Student: The target is a bacterial PfkB family carbohydrate kinase: MKVLNVGSLNIDHTYQLERIVAPGETITSKQMSVYAGGKGLNQSIAIARAGIEVYHAGKIGIDGQFLIELCNDSGVNSTFIETGVIPTGNAIIQVTSQGQNSIILYPGANRSLDKAWMTKF

The starting design is a 68-residue minibinder: MTFEELREYFAASDGVNSKEAKEALARLVRERAKELGEDEEEAEKLVREEDFVFYSKKKNIYFILTDF

This is the structural model for those sequences.
Amino acid sequence: MKVLNVGSLNIDHTYQLERIVAPGETITSKQMSVYAGGKGLNQSIAIARAGIEVYHAGKIGIDGQFLIELCNDSGVNSTFIETGVIPTGNAIIQVTSQGQNSIILYPGANRSLDKAWMTKF
Amino acid sequence: MTFEELREYFAASDGVNSKEAKEALARLVRERAKELGEDEEEAEKLVREEDFVFYSKKKNIYFILTDF
């Protein structure tokens, strides 16, 4: 049984802050962390951990190579993940100690899928 | 290409429709988890939570569309 999961791949930049930054304000974060993200990629990893043969299909930029490494380490086949010139989808995430968040999302390479790319499948 | 355009592409395929394909995949995934000694209910849940699952008879593969 083989599964092909078509879905997003993201790079999440998470900033730990005392408060969400206001218009015109400059604040300093206590910590910034970079995580693999994207609902599509997370689902592929979960399927692989359940012992199912899974391929992830999607697009990243050159900045997303660590997502390929994560796939390989997690048992997700990355054959159908294409690297292009458009940056990997990414999120800027502000998180406070009170659990507030704010998310800026750039779809990036995730939006560059087209019909020609789909013919591979 | 939008998520809707991808859905339309797969809906035009010669595969089993989404409901039947999802049910079949959910059963196969549960059976596989049982063989491996993994959590059967968690494995089945991964599939049942997906909105769009298609089976391609030509390629003998299950397609899942998650999000963009």

How does it sit on the target?

Tutor: Every structure and every change in binding here is predicted, not measured. The binder lays its second strand beside target residues Lys2 to Val6, with backbone hydrogen bonds from its Tyr62, Ile64 and Thr66. Its first helix rests on target Met118, its second near target Met1 and Ile52, and its third against the target helix carrying Gln43 and Ala46. This is our initial reference.

Student: What does the binder substitution K59V do?

Tutor: Lys59, in a loop, lies against target Phe121 and hydrogen-bonds to its backbone. The substitution is predicted to be neutral, so the reference stays. Valine makes no lasting contact, suggesting that the lysine's contacts are dispensable.

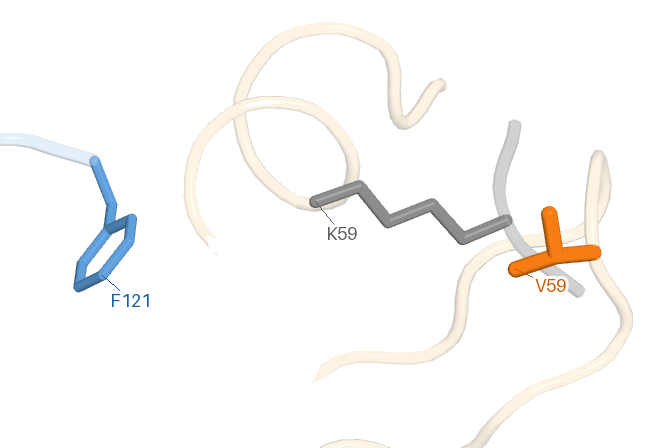
K59V beside target Phe121, with the old side chain gray, the new one orange and the target blue. The close-ups each come from a single predicted structure, whose polar contacts are dashed; some don't hold up in repeat predictions, and the text doesn't count them.

Student: What about V29A, R32E, I61V and Y62M together?

Tutor: Val29 touches target Ile52, Arg32 grazes Gly51, and Ile61 and Tyr62 line target Met1 to Leu4. The mutant ranks lower. It has no reliable pose, and no single substitution can be blamed.

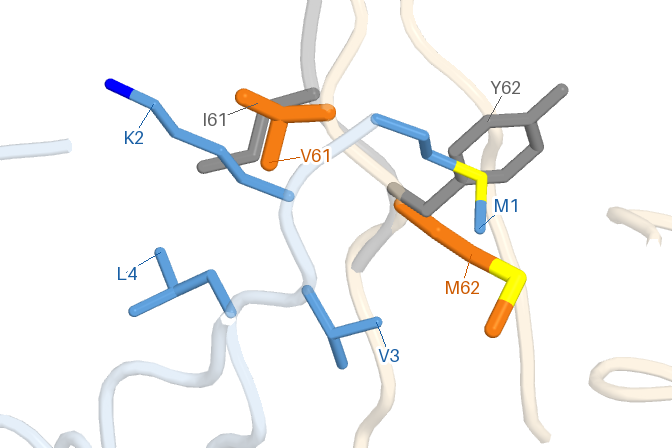
Y62M and I61V along target Met1 to Leu4.

Student: And K59G?

Tutor: This again removes the lysine touching target Phe121. Computed binding goes down sharply, leaving the pose uncertain. Since valine is tolerated, the likely cause is the flexibility glycine adds to the loop.

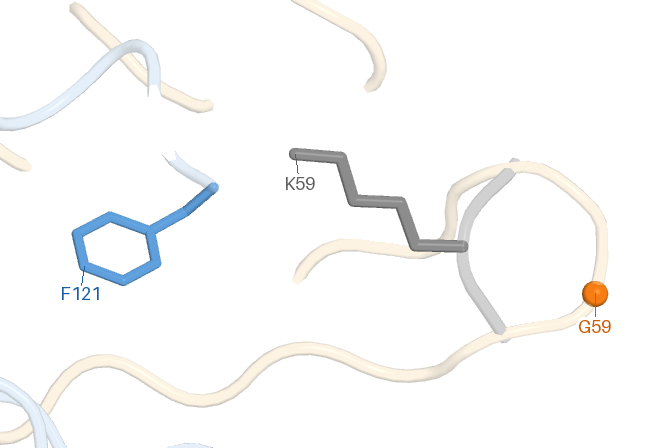
K59G near target Phe121, overlaid on the reference pose.

Student: How does L65E fare?

Tutor: Leu65, on the pairing strand, rests against target Val6. The predicted effect is negative. No dependable pose emerges, but a charged carboxylate probably suits that hydrophobic neighbour poorly.

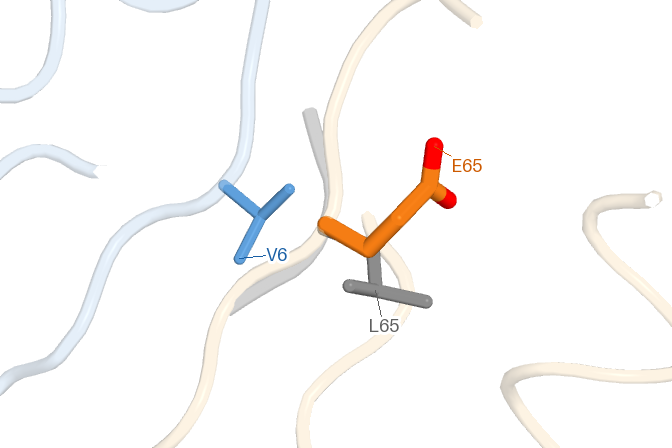
L65E beside target Val6.

Student: Suppose F10W, L25Q, I64P and F68Y are combined?

Tutor: On the target, Phe10 touches Met118, Leu25 meets Met1 and Val3, Ile64 pairs with Leu4 and Val6, and Phe68 reaches Val6, Asn110 and Leu113. This mutant ranks far lower and cannot be placed reliably. Proline lacks the amide hydrogen needed for strand pairing, making it a suspect, though its effect is not isolated.

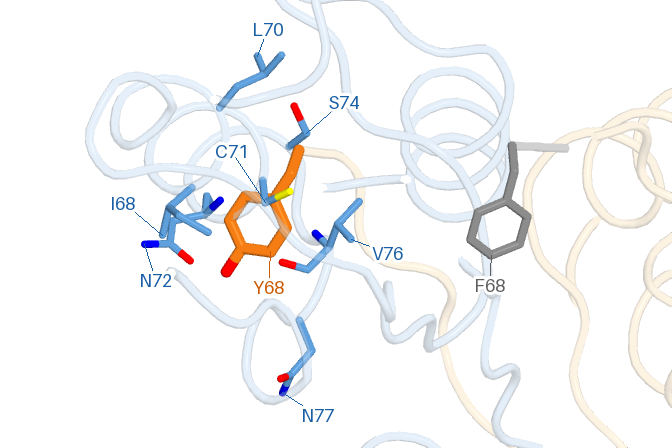
F68Y overlaid on the reference pose, with target residues including Leu70, Cys71 and Asn72.

Student: What happens with A43L?

Tutor: Ala43, in the third helix, only brushes target Ala50. The mutant ranks higher and becomes the reference. Leucine reaches target Ala46, Arg49 and Ala50, probably covering helix surface that alanine leaves exposed. The binder's second helix also trades contacts, with Arg32 settling onto target Ala50 and Ile52.

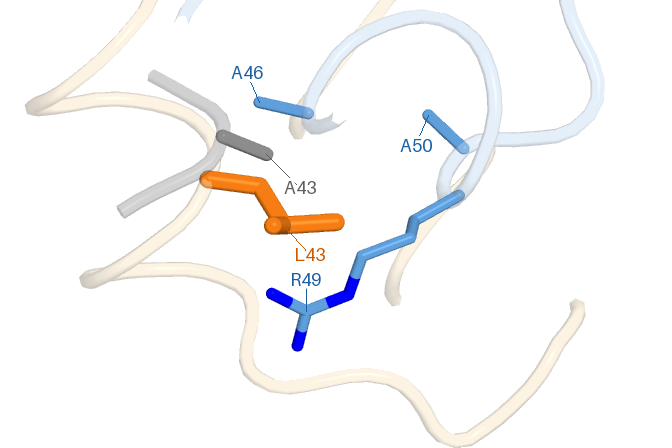
A43L with target Ala46, Arg49 and Ala50, the old binder overlaid on the new pose.

Student: And D67A?

Tutor: Asp67, just past the strand, hydrogen-bonds to target Ser8. Computed binding is essentially unchanged, and aspartate stays. Alanine scarcely reaches the serine, so that bond seems to contribute little.

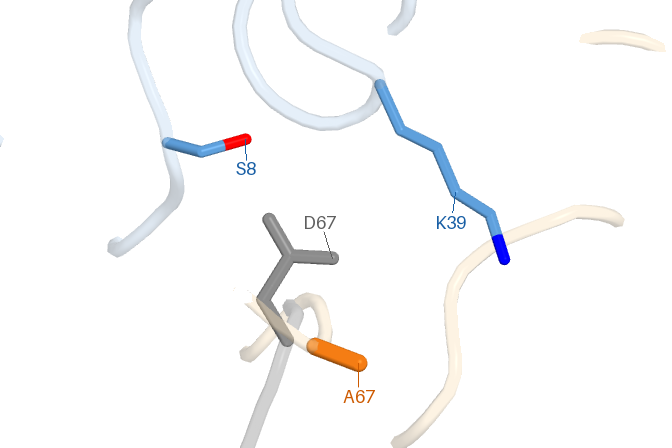
D67A near target Ser8 and Lys39.

Student: What does F63W do?

Tutor: The strand's Phe63 lies against target Leu4. The predicted effect is neutral, so phenylalanine remains. Tryptophan keeps that contact and adds target Phe121, with no evident benefit.

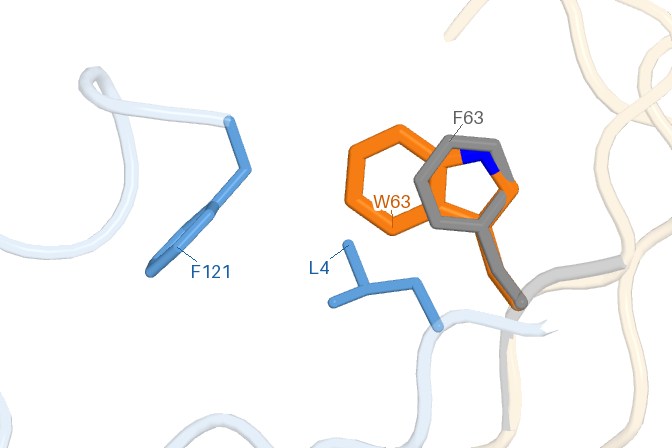
F63W with target Leu4 and Phe121.

Student: How about L28A?

Tutor: Leu28, in the second helix, touches target Met1 and Ile52. The mutant ranks about level and is not kept. Alanine retains only the methionine contact, so leucine's reach appears unnecessary.

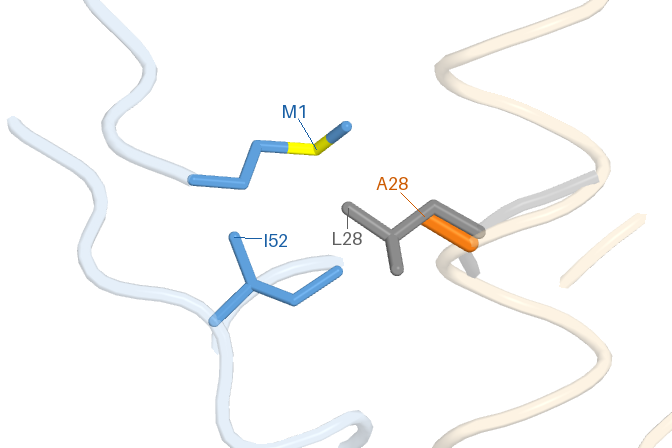
L28A with target Met1 and Ile52.

Student: And Y9A?

Tutor: Tyr9, in the first helix, has no persistent target contact in the current reference. The substitution is predicted to be beneficial and is carried forward with A43L. Alanine has no persistent contact either, so contacts do not explain the gain.

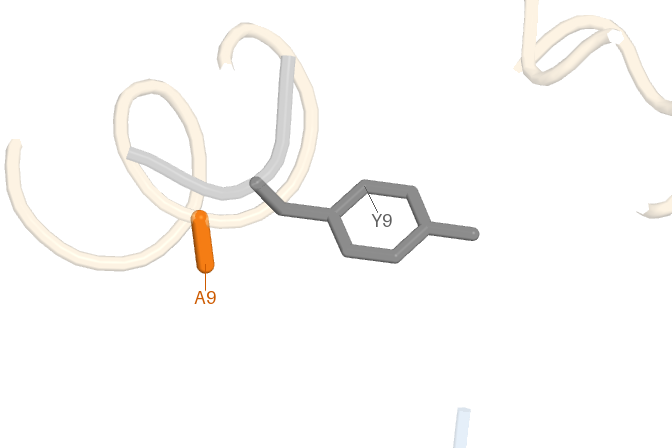
Y9A, with the old binder overlaid on the new pose.

Student: What comes of V29I, L43A, E50K and Y62R?

Tutor: Val29 touches target Ala50, Leu43 covers target Ala46, Arg49 and Ala50, Glu50 skims target Lys39 and Gln43, and Tyr62 rests on target Met1. The mutant is predicted to bind much more weakly, with no trustworthy pose. Undoing A43L plausibly contributes, but the other substitutions may too.

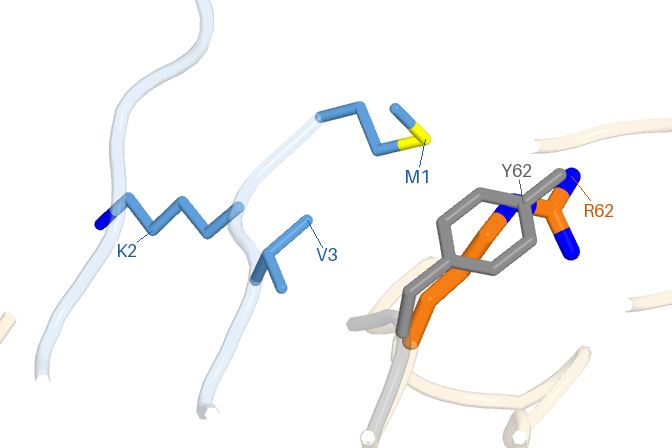
Y62R beside target Met1, Lys2 and Val3.

Student: What about F63L?

Tutor: Phe63 still touches target Leu4. Computed binding hardly moves, and the reference stands. Leucine makes the same contact, so, counting tryptophan, this position seems to accept hydrophobic side chains of several sizes.

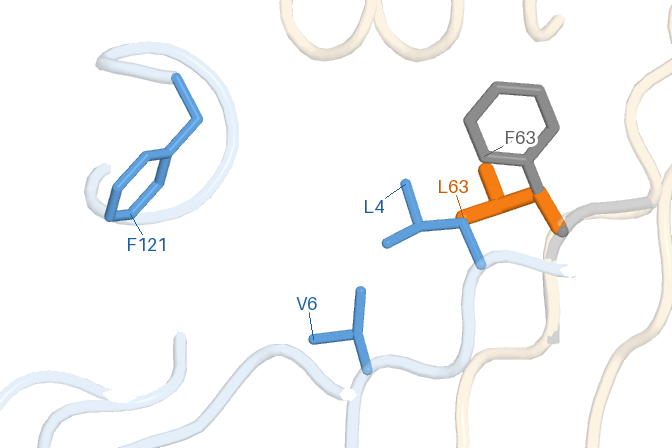
F63L among target Leu4, Val6 and Phe121.

Student: How does R32H fare?

Tutor: Arg32, in the second helix, lies across target Ala50 and Ile52. The substitution is predicted to be deleterious. Histidine keeps both contacts, but binder Leu28 loses target Ile52. Perhaps arginine's long, flexible chain fits this surface better than a ring does.

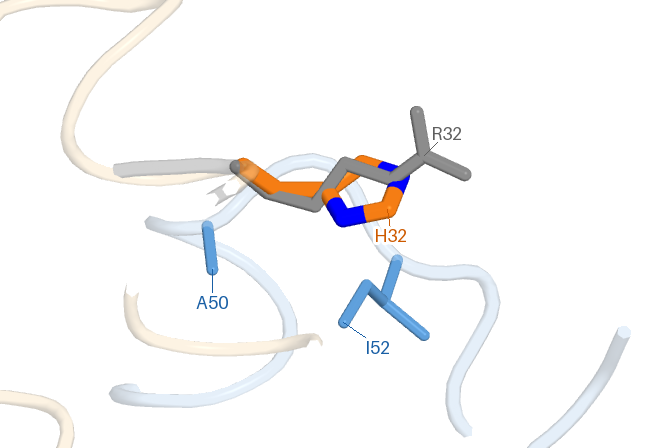
R32H with target Ala50 and Ile52.

Student: And Y62W?

Tutor: Tyr62 touches target Met1 while its backbone pairs with target Lys2 and Leu4. Computed binding goes down steeply. Tryptophan preserves all this and adds target Val3, while binder Asp51 loses a salt bridge to target Lys39. The larger ring may strain the fit, but the contacts hardly explain so large a drop.

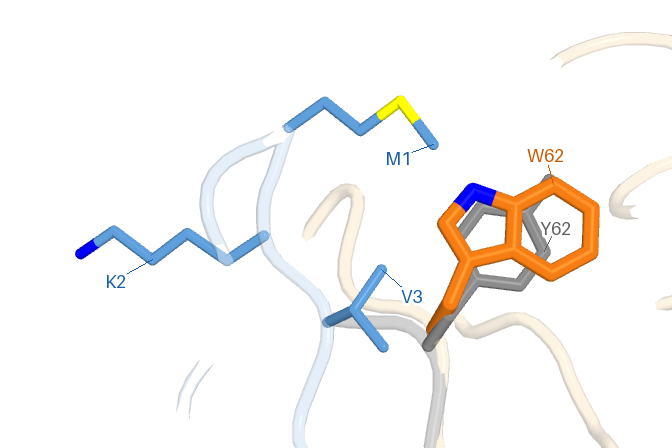
Y62W beside target Met1, Lys2 and Val3.

Student: What about F10Y, L25F, Y62F and D67K together?

Tutor: Phe10, Leu25 and Asp67 graze target Phe121, Val3 and Ser8 respectively, and Tyr62 sits on target Met1. The mutant ranks lower. Tyr10 and Phe62 keep the old contacts, Phe25 presses on target Val3 and Ile47, and Lys67 has no stable partner. Binder Glu49 and Asp51 lose their bonds to target Lys39, which may matter, though the responsible substitution is unclear.

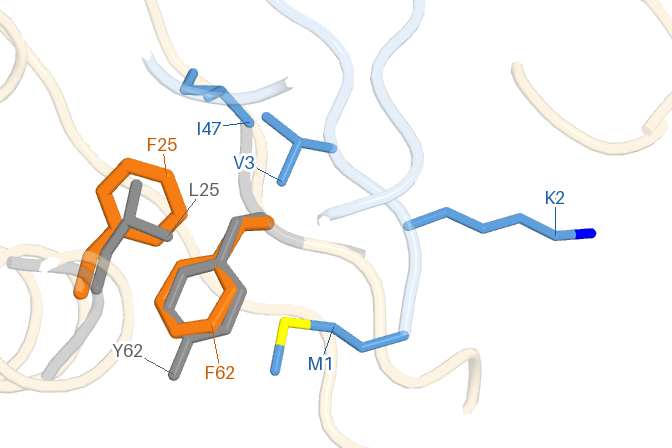
Y62F and L25F with target Met1, Lys2, Val3 and Ile47.

Student: And L6V, Y62F, I64T and D67Y together?

Tutor: Leu6 now lacks a lasting contact, Tyr62 touches target Met1, Ile64 lies against target Val3 and Asn5, and Asp67 brushes target Ser8. The mutant is predicted to bind more tightly, and all four substitutions enter the reference. Val6 meets target Leu4, Phe80 and Phe121, Phe62 adds target Val3, and Tyr67 makes no steady contact. Thr64 keeps the strand pairing and adds hydrogen bonds to target Asn5 and the Leu4 backbone.

Threonine branches near the backbone like isoleucine, which suits a strand, and its hydroxyl can satisfy a polar neighbour. That and the new hydrophobic contacts are plausible reasons, but neither is isolated, and Y62F also appears in the previous, lower-ranking mutant.

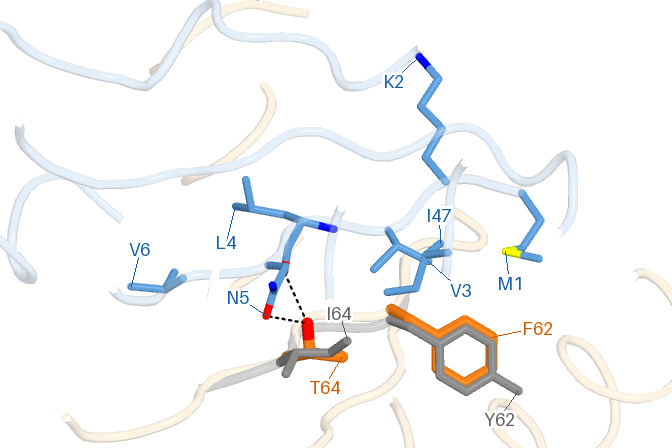
I64T and Y62F with target Met1 to Val6 and Ile47.

Student: What does L46R do?

Tutor: Leu46, in the third helix, touches target Ala46, and its backbone hydrogen-bonds to target Gln43. The predicted effect is strongly negative. Arginine keeps both interactions but brings a positive charge close to target Arg49, so repulsion is the likely cause. Binder Phe68 also loses target Leu113.

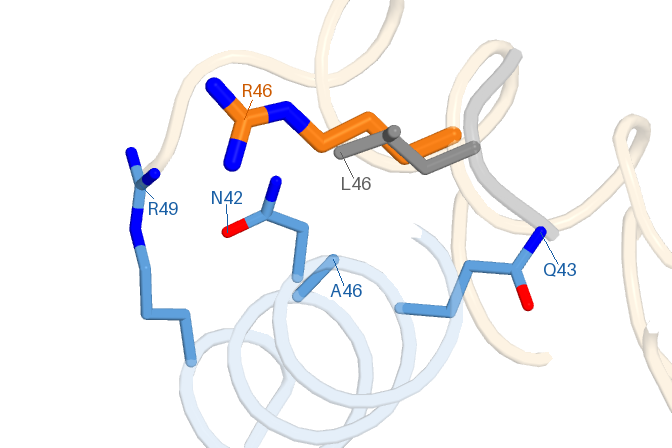
L46R with target Asn42, Gln43, Ala46 and Arg49.

Student: How about E50I?

Tutor: Glu50, in a loop, lies against target Gln43. Computed binding goes up, and this mutant becomes the reference. Isoleucine touches the same glutamine, although binder Leu46 loses its hydrogen bond there. A nonpolar side chain may be cheaper to shield from water than a carboxylate, but the contacts do not settle it.

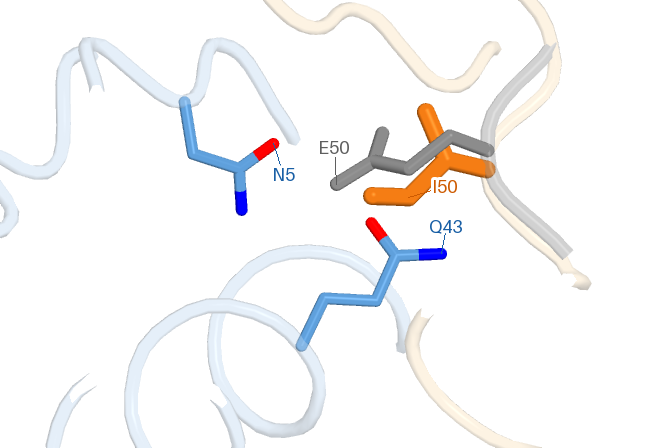
E50I near target Asn5 and Gln43.

Student: And E5S?

Tutor: Glu5, in the first helix, has no consistent target contact. The substitution is predicted to be neutral and is not kept. Serine touches target Lys115 while binder Phe3 loses target Lys120, possibly an even trade.

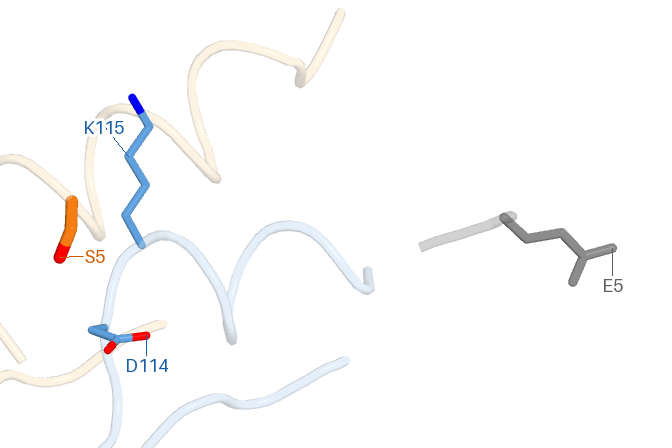
E5S near target Asp114 and Lys115, the old binder overlaid on the new pose.

Student: Which design ranks highest overall?

Tutor: The one carrying L6V, Y9A, A43L, E50I, Y62F, I64T and D67Y: MTFEEVREAFAASDGVNSKEAKEALARLVRERAKELGEDEEELEKLVREIDFVFYSKKKNIFFTLTYF

It ranks far higher than the start, and its interface is predicted with confidence.

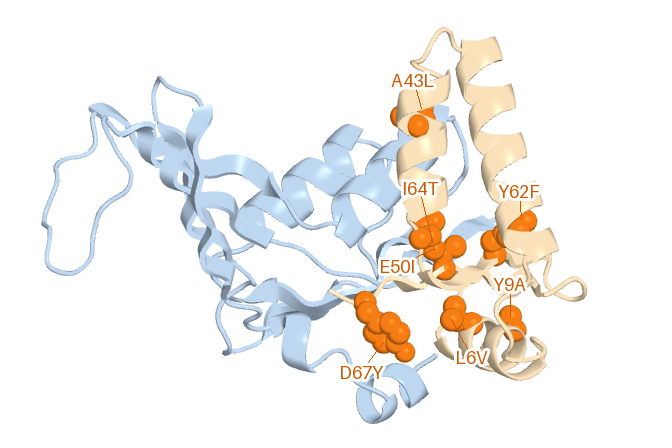
The final complex, with the target pale blue, the binder pale orange and the substituted side chains as orange spheres.

Student: So what does this target want from a binder?

Tutor: The predictions favor a strand, binder positions 60 to 66, paired with target Lys2 to Val6. Along it they favor phenylalanine or tyrosine at 62, a hydrophobic residue at 63 and leucine at 65. Threonine at 64, facing target Asn5, and valine at 6, against target Leu4, Phe80 and Phe121, are supported only as part of a group.

The other main surface runs from target Gln43 to Ile52. There the predictions favor leucines at binder positions 43 and 46, isoleucine at 50 and arginine over histidine at 32, with binder Glu38 and Glu42 forming salt bridges to target Arg49. They also prefer alanine to tyrosine at binder position 9, for unclear reasons.

They disfavor positive charge at binder position 46, glutamate at 65, tryptophan at 62, glycine at 59 and, probably, proline within the pairing strand.